Changing a nanobody's interface with a bacterial ferredoxin

The target, a bacterial ferredoxin: MSEEVQAKKIVVDQDICIGCGGCVSVAPDYFELNDEGKSVVIKEYNESDQKLIEEAITACPVQAISLE

The starting nanobody, numbered sequentially rather than by an antibody scheme: QVQLVESGGGVVQAGGSLRLSCAASGSIAHILYMAWYRQAPGNVRRLVAAIVMDNGNINYEDSVRGRFTISRDNAENTVSLQMNSLKPEDTAIYYCNVGYIDAYYGRFAHSWGQGTQVTVSS

All structures and binding outcomes here are computed predictions, not laboratory measurements.

1. Val52Ala shortens a binder CDR2 side chain that rests on target Ile18, Gly19 and Cys20. The modelled interface improves, and this variant becomes the parent. Ala52 still meets Ile18 and Cys20, while binder Asn55 gains hydrogen bonds to the backbone of Ile18 and Gly19. The smaller residue probably lets CDR2 settle against this target loop.

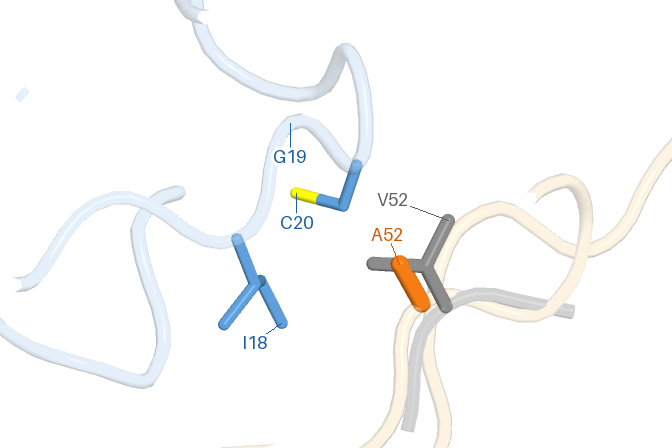
Val52Ala beside target Ile18, Gly19 and Cys20, with the old side chain gray, the new one orange and the target's residues blue. Only one of the repeated predictions is pictured each time, with dashes for its possible hydrogen bonds; the description keeps to bonds found in a majority of the models.

2. Tyr33Ile/Phe108Tyr alters a CDR1 ring lying on target Cys20 and Pro61 and a CDR3 ring lying on target Gly22, Val26 and Ala59. The pair is predicted to weaken binding greatly and is dropped. Both positions keep their partners, and Tyr108 adds contact with target Ser25 and a hydrogen bond to Ala59's backbone, but binder Tyr37 loses its bond to Pro61's backbone. Either change could be responsible.

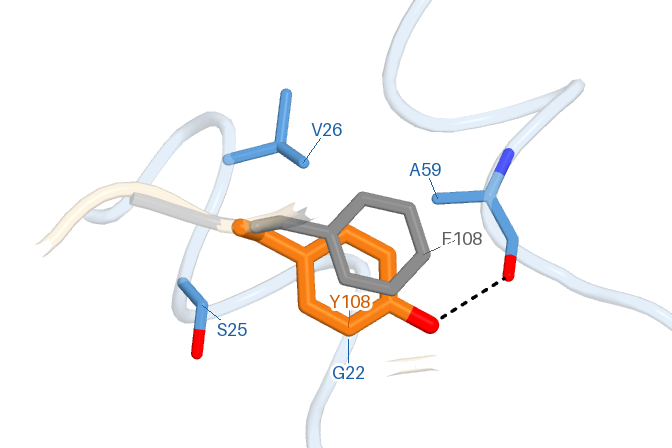
Phe108Tyr with target Gly22, Ser25, Val26 and Ala59.

3. Leu32Tyr replaces a CDR1 leucine that only grazes target Cys20, Gly21, Gly22 and Ser25. Predicted binding is essentially unchanged, so the parent stays. Tyr32 lies against those residues and hydrogen-bonds to Ser25, but the added contacts bring no evident benefit.

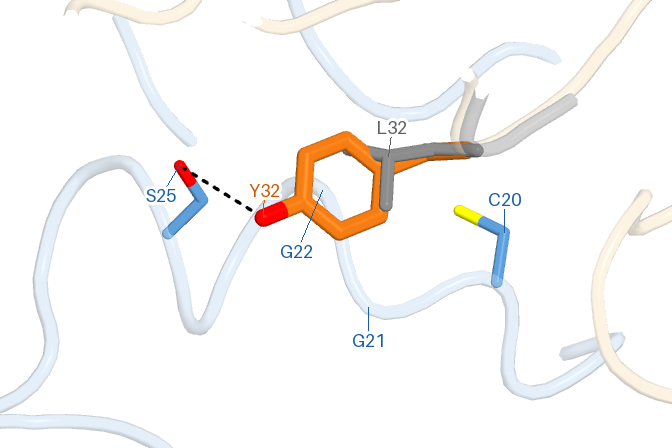
Leu32Tyr with target Cys20, Gly21, Gly22 and Ser25.

4. Tyr33Glu/Phe108His puts more polar residues where the rings cover target Cys20 and Pro61, and Gly22, Val26 and Ala59, respectively. The modelled interface deteriorates sharply, and neither change is kept. Glu33 retains its partners, but His108 misses Gly22, and binder Ala50 leaves Pro61. Burying polar groups on these largely nonpolar surfaces is probably costly.

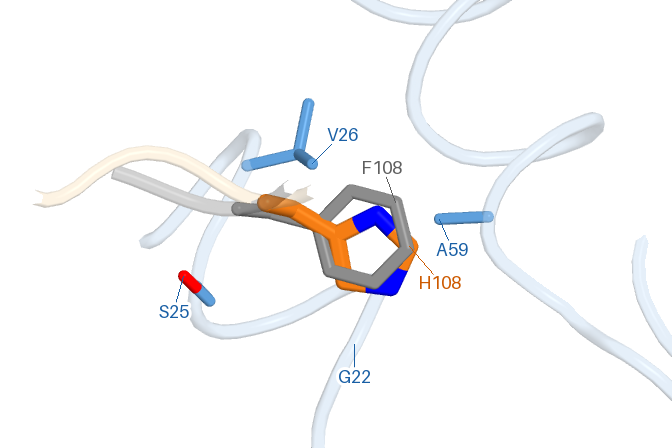
Phe108His with target Gly22, Ser25, Val26 and Ala59.

5. Tyr33Ile/Phe108Leu swaps the same rings, on target Cys20 and Pro61 and around target Val26, for aliphatic side chains. This is predicted to weaken binding severely, and the parent stands. No reliable bound arrangement emerges, so contacts cannot explain the result, though it suggests that hydrophobicity alone is insufficient.

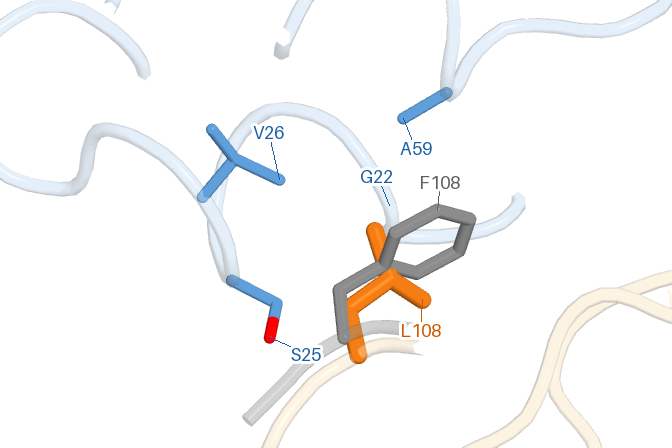
Phe108Leu with target Gly22, Ser25, Val26 and Ala59.

6. Ala52Val/Asn57Gly alters CDR2, where Ala52 touches target Ile18 and Cys20, and Asn57 leans on Ile18 and hydrogen-bonds to its backbone. The modelled interface deteriorates greatly, so the variant is discarded. Val52 regains target Gly19, but Gly57 hardly reaches Ile18, and binder Asn55 loses its backbone bonds. Both changes probably loosen the hold on the loop.

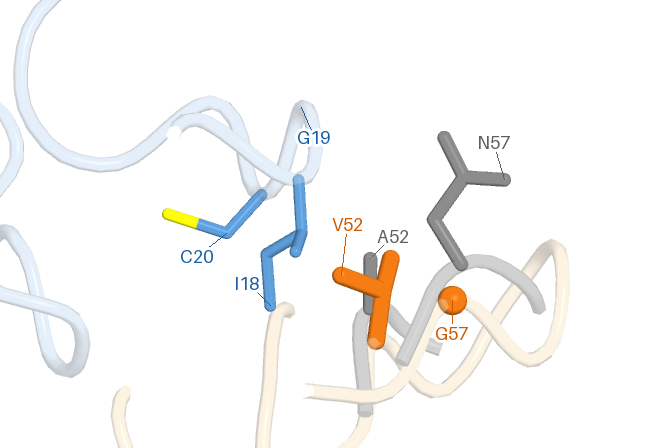
Ala52Val/Asn57Gly with target Ile18, Gly19 and Cys20.

7. Tyr33His/Ile58Arg changes the ring on target Cys20 and Pro61 and a CDR2 residue that just brushes target Ile18. Predicted binding holds about level, and the parent remains. His33 keeps the packing, perhaps because it too is a flat ring, and Arg58 stays peripheral. Binder Asn59 trades contact with target Val62 for a hydrogen bond to the backbone of target Ile16.

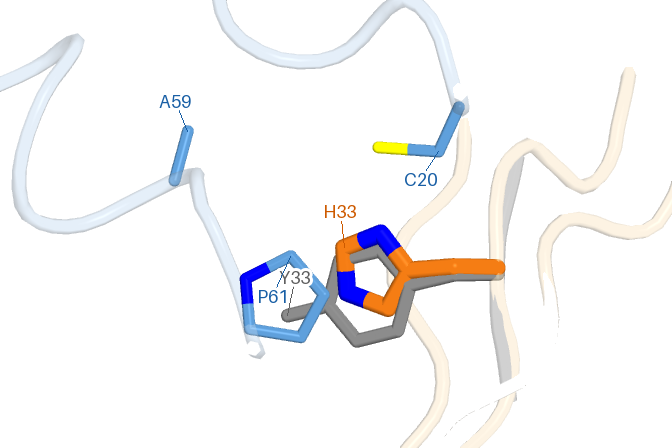
Tyr33His with target Cys20, Ala59 and Pro61.

8. Ile58Trp enlarges that residue at the fringe of target Ile18. The modelled interface is neither better nor worse, and the change is not adopted. Trp58 also scarcely meets Ile18, and binder Asn59 makes the same trade. Position 58 seems tolerant because it contributes so little contact.

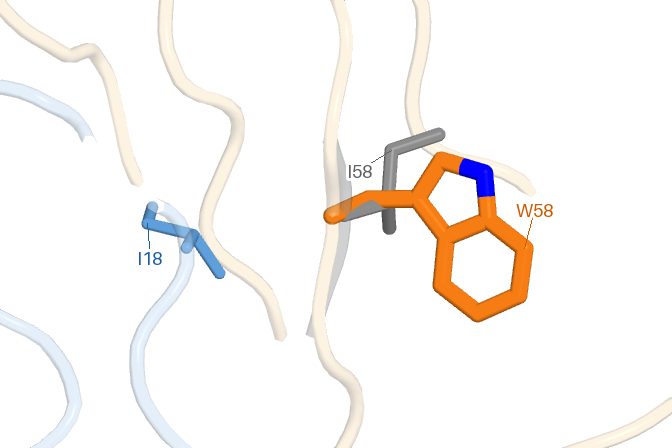
Ile58Trp with target Ile18.

9. Asn55Arg/Phe108Glu replaces the asparagine bonded to the backbone of target Ile18 and Gly19, and the ring on target Gly22, Val26 and Ala59. Together they are predicted to weaken binding and are rejected. Arg55 loses those bonds and rests on target Gly37, while Glu108 keeps only Val26. Either loss could matter.

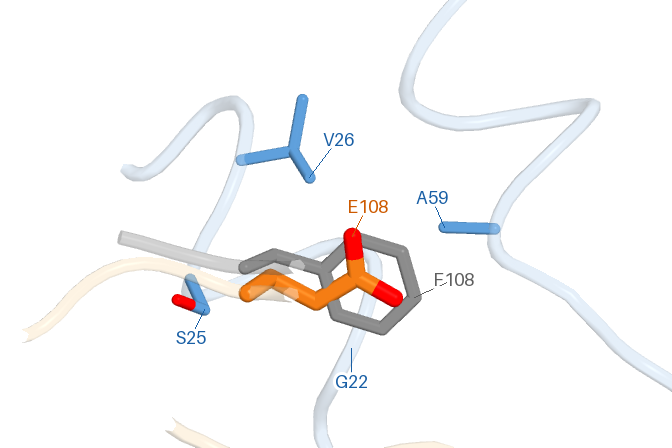
Phe108Glu with target Gly22, Ser25, Val26 and Ala59.

10. Tyr33Asn exchanges the ring on target Cys20 and Pro61 for a small amide. The modelled interface deteriorates, so tyrosine stays. Asn33 touches the same residues, but probably offers less surface than an aromatic face, which stacks well against proline.

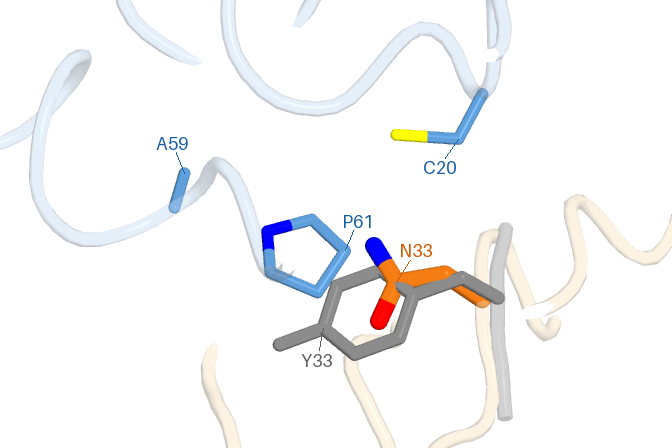
Tyr33Asn with target Cys20, Ala59 and Pro61.

11. Tyr33Phe removes only the hydroxyl from the ring on target Cys20 and Pro61. Predicted binding hardly moves, and the parent is retained. Phe33 keeps the same partners, suggesting that the ring matters more than the hydroxyl.

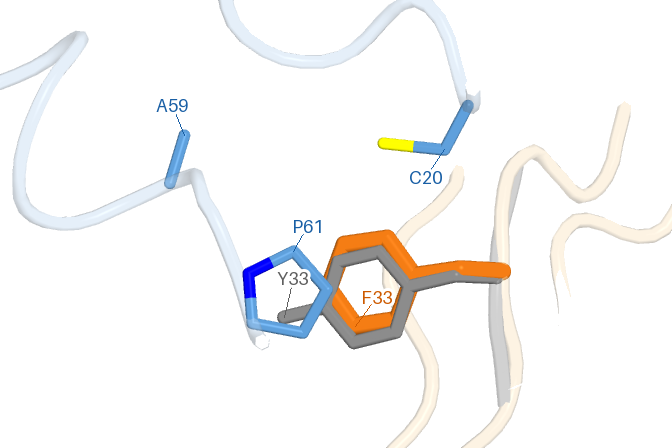
Tyr33Phe with target Cys20, Ala59 and Pro61.

12. Leu32Phe/Asn59Gln enlarges the leucine skimming target Cys20, Gly21, Gly22 and Ser25, and lengthens the CDR2 asparagine on target Val62. The pair is predicted to strengthen binding and gives the new parent. Phe32 sits firmly where leucine only skimmed, and binder His110 now meets target Ala59. Gln59 keeps Val62, adds target Ile16 and Ile18, and hydrogen-bonds to the backbone of target Asp15 and Ile16. Glutamine's longer reach and the ring's fuller coverage may both help, but neither change is tested alone.

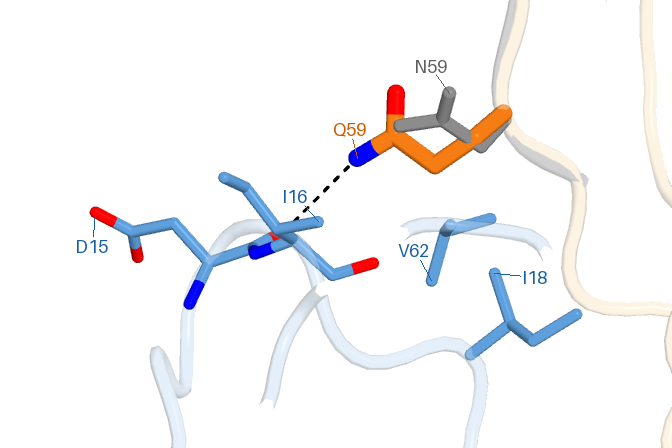
Asn59Gln with target Asp15, Ile16, Ile18 and Val62.

13. Phe32Tyr/Phe108Leu adds a hydroxyl to the ring on target Cys20, Gly21, Gly22 and Ser25, and removes the ring on target Gly22, Val26 and Ala59. The modelled interface deteriorates markedly, leaving the parent in place. Tyr32 keeps its contacts and bonds to Ser25, whereas Leu108 reaches only Val26. Since Tyr32 is tolerated in variant 3, the leucine is the likelier cause.

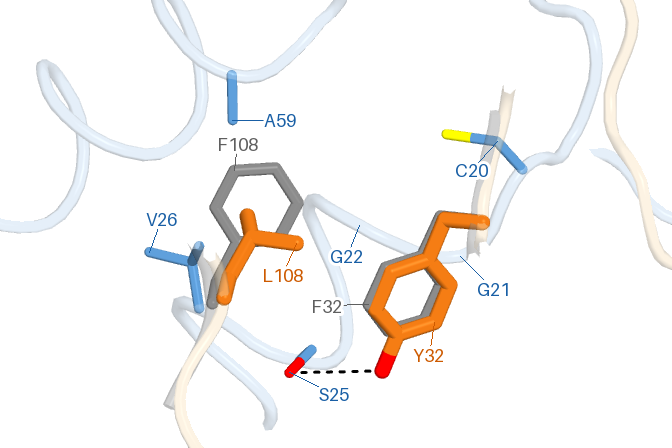
Phe32Tyr/Phe108Leu with target Cys20, Gly21, Gly22, Ser25, Val26 and Ala59.

14. Tyr33Phe/Phe108Ile trims the tyrosine on target Cys20 and Pro61 and replaces the ring on target Gly22, Val26 and Ala59. These changes are predicted to weaken binding greatly and are not kept. Phe33 holds its contacts, but Ile108 loses Ala59. Tyr33Phe alone is neutral in variant 11, which points to a poor fit of the branched isoleucine.

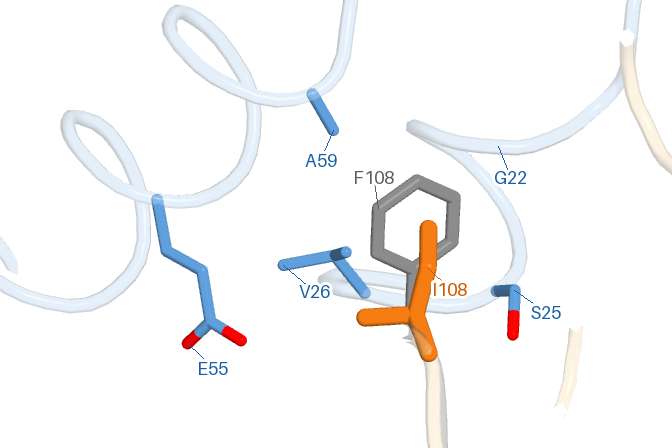
Phe108Ile with target Gly22, Ser25, Val26, Glu55 and Ala59.

15. Ile101Asn/His110Thr alters CDR3, where Ile101 lightly touches target Ser25 and His110 rests on target Ala59. The modelled interface improves, and both changes pass into the parent. Asn101 hydrogen-bonds to Ser25, while Thr110 has no consistent target contact. A polar partner plausibly suits the serine hydroxyl better, although the effects of the changes cannot be separated.

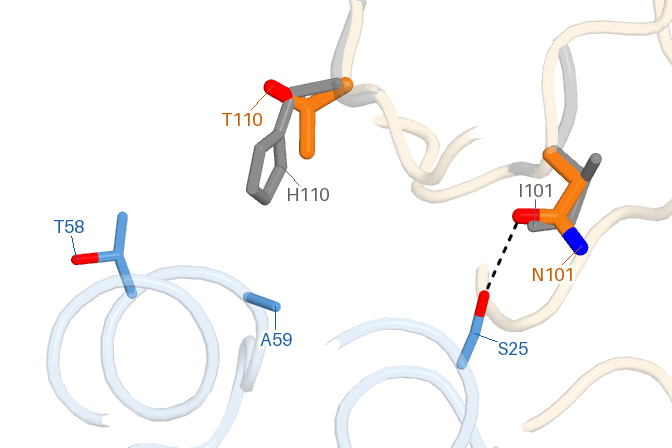
Ile101Asn/His110Thr with target Ser25, Thr58 and Ala59.

16. Phe32Val/Ile51Phe shrinks the residue covering target Cys20, Gly21, Gly22 and Ser25, and enlarges a CDR2 residue in marginal contact with target Ile18. The modelled interface deteriorates steeply, and the parent stays. Val32 loses Gly22 and Ser25, and Phe51 remains marginal. Binder Gln59 loses its bond to target Asp15 and its packing against Ile16 and Ile18. Reduced coverage, a disturbed CDR2 or both may be responsible.

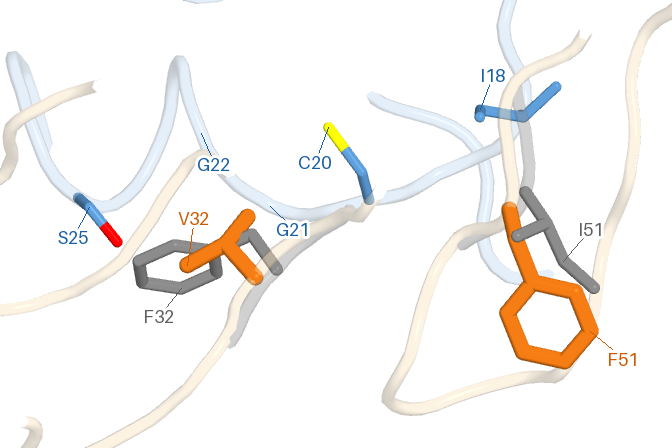
Phe32Val/Ile51Phe with target Ile18, Cys20, Gly21, Gly22 and Ser25.

17. Phe108Gln substitutes a flexible amide for the ring on target Gly22, Val26 and Ala59. On its own, it is predicted to weaken binding greatly, and it is dropped. Gln108 retains only Val26, suggesting that a broad nonpolar face is needed to span this helical patch.

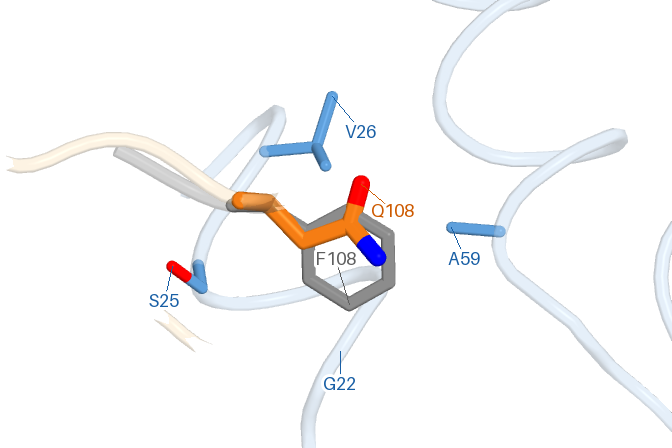
Phe108Gln with target Gly22, Ser25, Val26 and Ala59.

The best design is variant 15, which carries Leu32Phe/Val52Ala/Asn59Gln/Ile101Asn/His110Thr. Its interface is modelled with confidence and improves greatly on that of the starting nanobody.

Its sequence: QVQLVESGGGVVQAGGSLRLSCAASGSIAHIFYMAWYRQAPGNVRRLVAAIAMDNGNIQYEDSVRGRFTISRDNAENTVSLQMNSLKPEDTAIYYCNVGYNDAYYGRFATSWGQGTQVTVSS

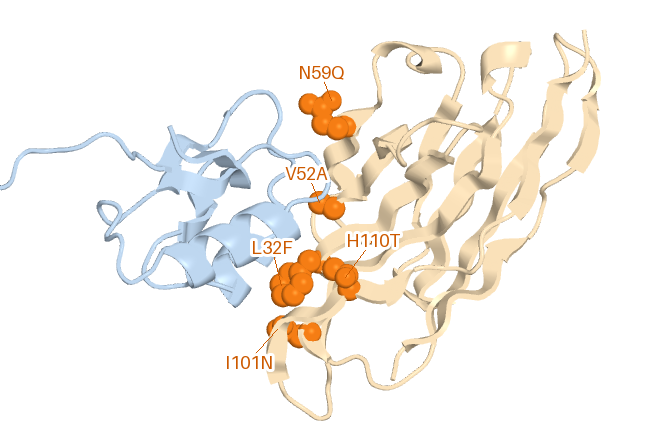
The final complex, with the target pale blue, the binder pale orange and side chains that differ from the start as orange spheres.

Against this ferredoxin, the predictions favor aromatic faces over the nonpolar patches and amides along the exposed loop backbone. Binder position 108 does best with phenylalanine across target Gly22, Val26 and Ala59. Every variant replacing it fares worse, although only glutamine is tested alone. Position 33 prefers a ring on target Cys20 and Pro61, with tyrosine, phenylalanine and apparently histidine all serving. Binder Phe32 covers target Cys20 to Gly22 and Ser25, though a ring there is not shown to help by itself.

In CDR2, the predictions favor a small Ala52, with Asn55, Asn57 and Gln59 bonding to the target backbone between Asp15 and Gly19. Binder Asn101 partners target Ser25, while binder Tyr37, Leu47 and Ala50, never varied, support the interface at target Pro61 and Val62. They argue against aliphatic or small polar replacements for the interface rings and against disrupting the CDR2 hydrogen bonds, and they show no gain from extra bulk or charge at binder position 58.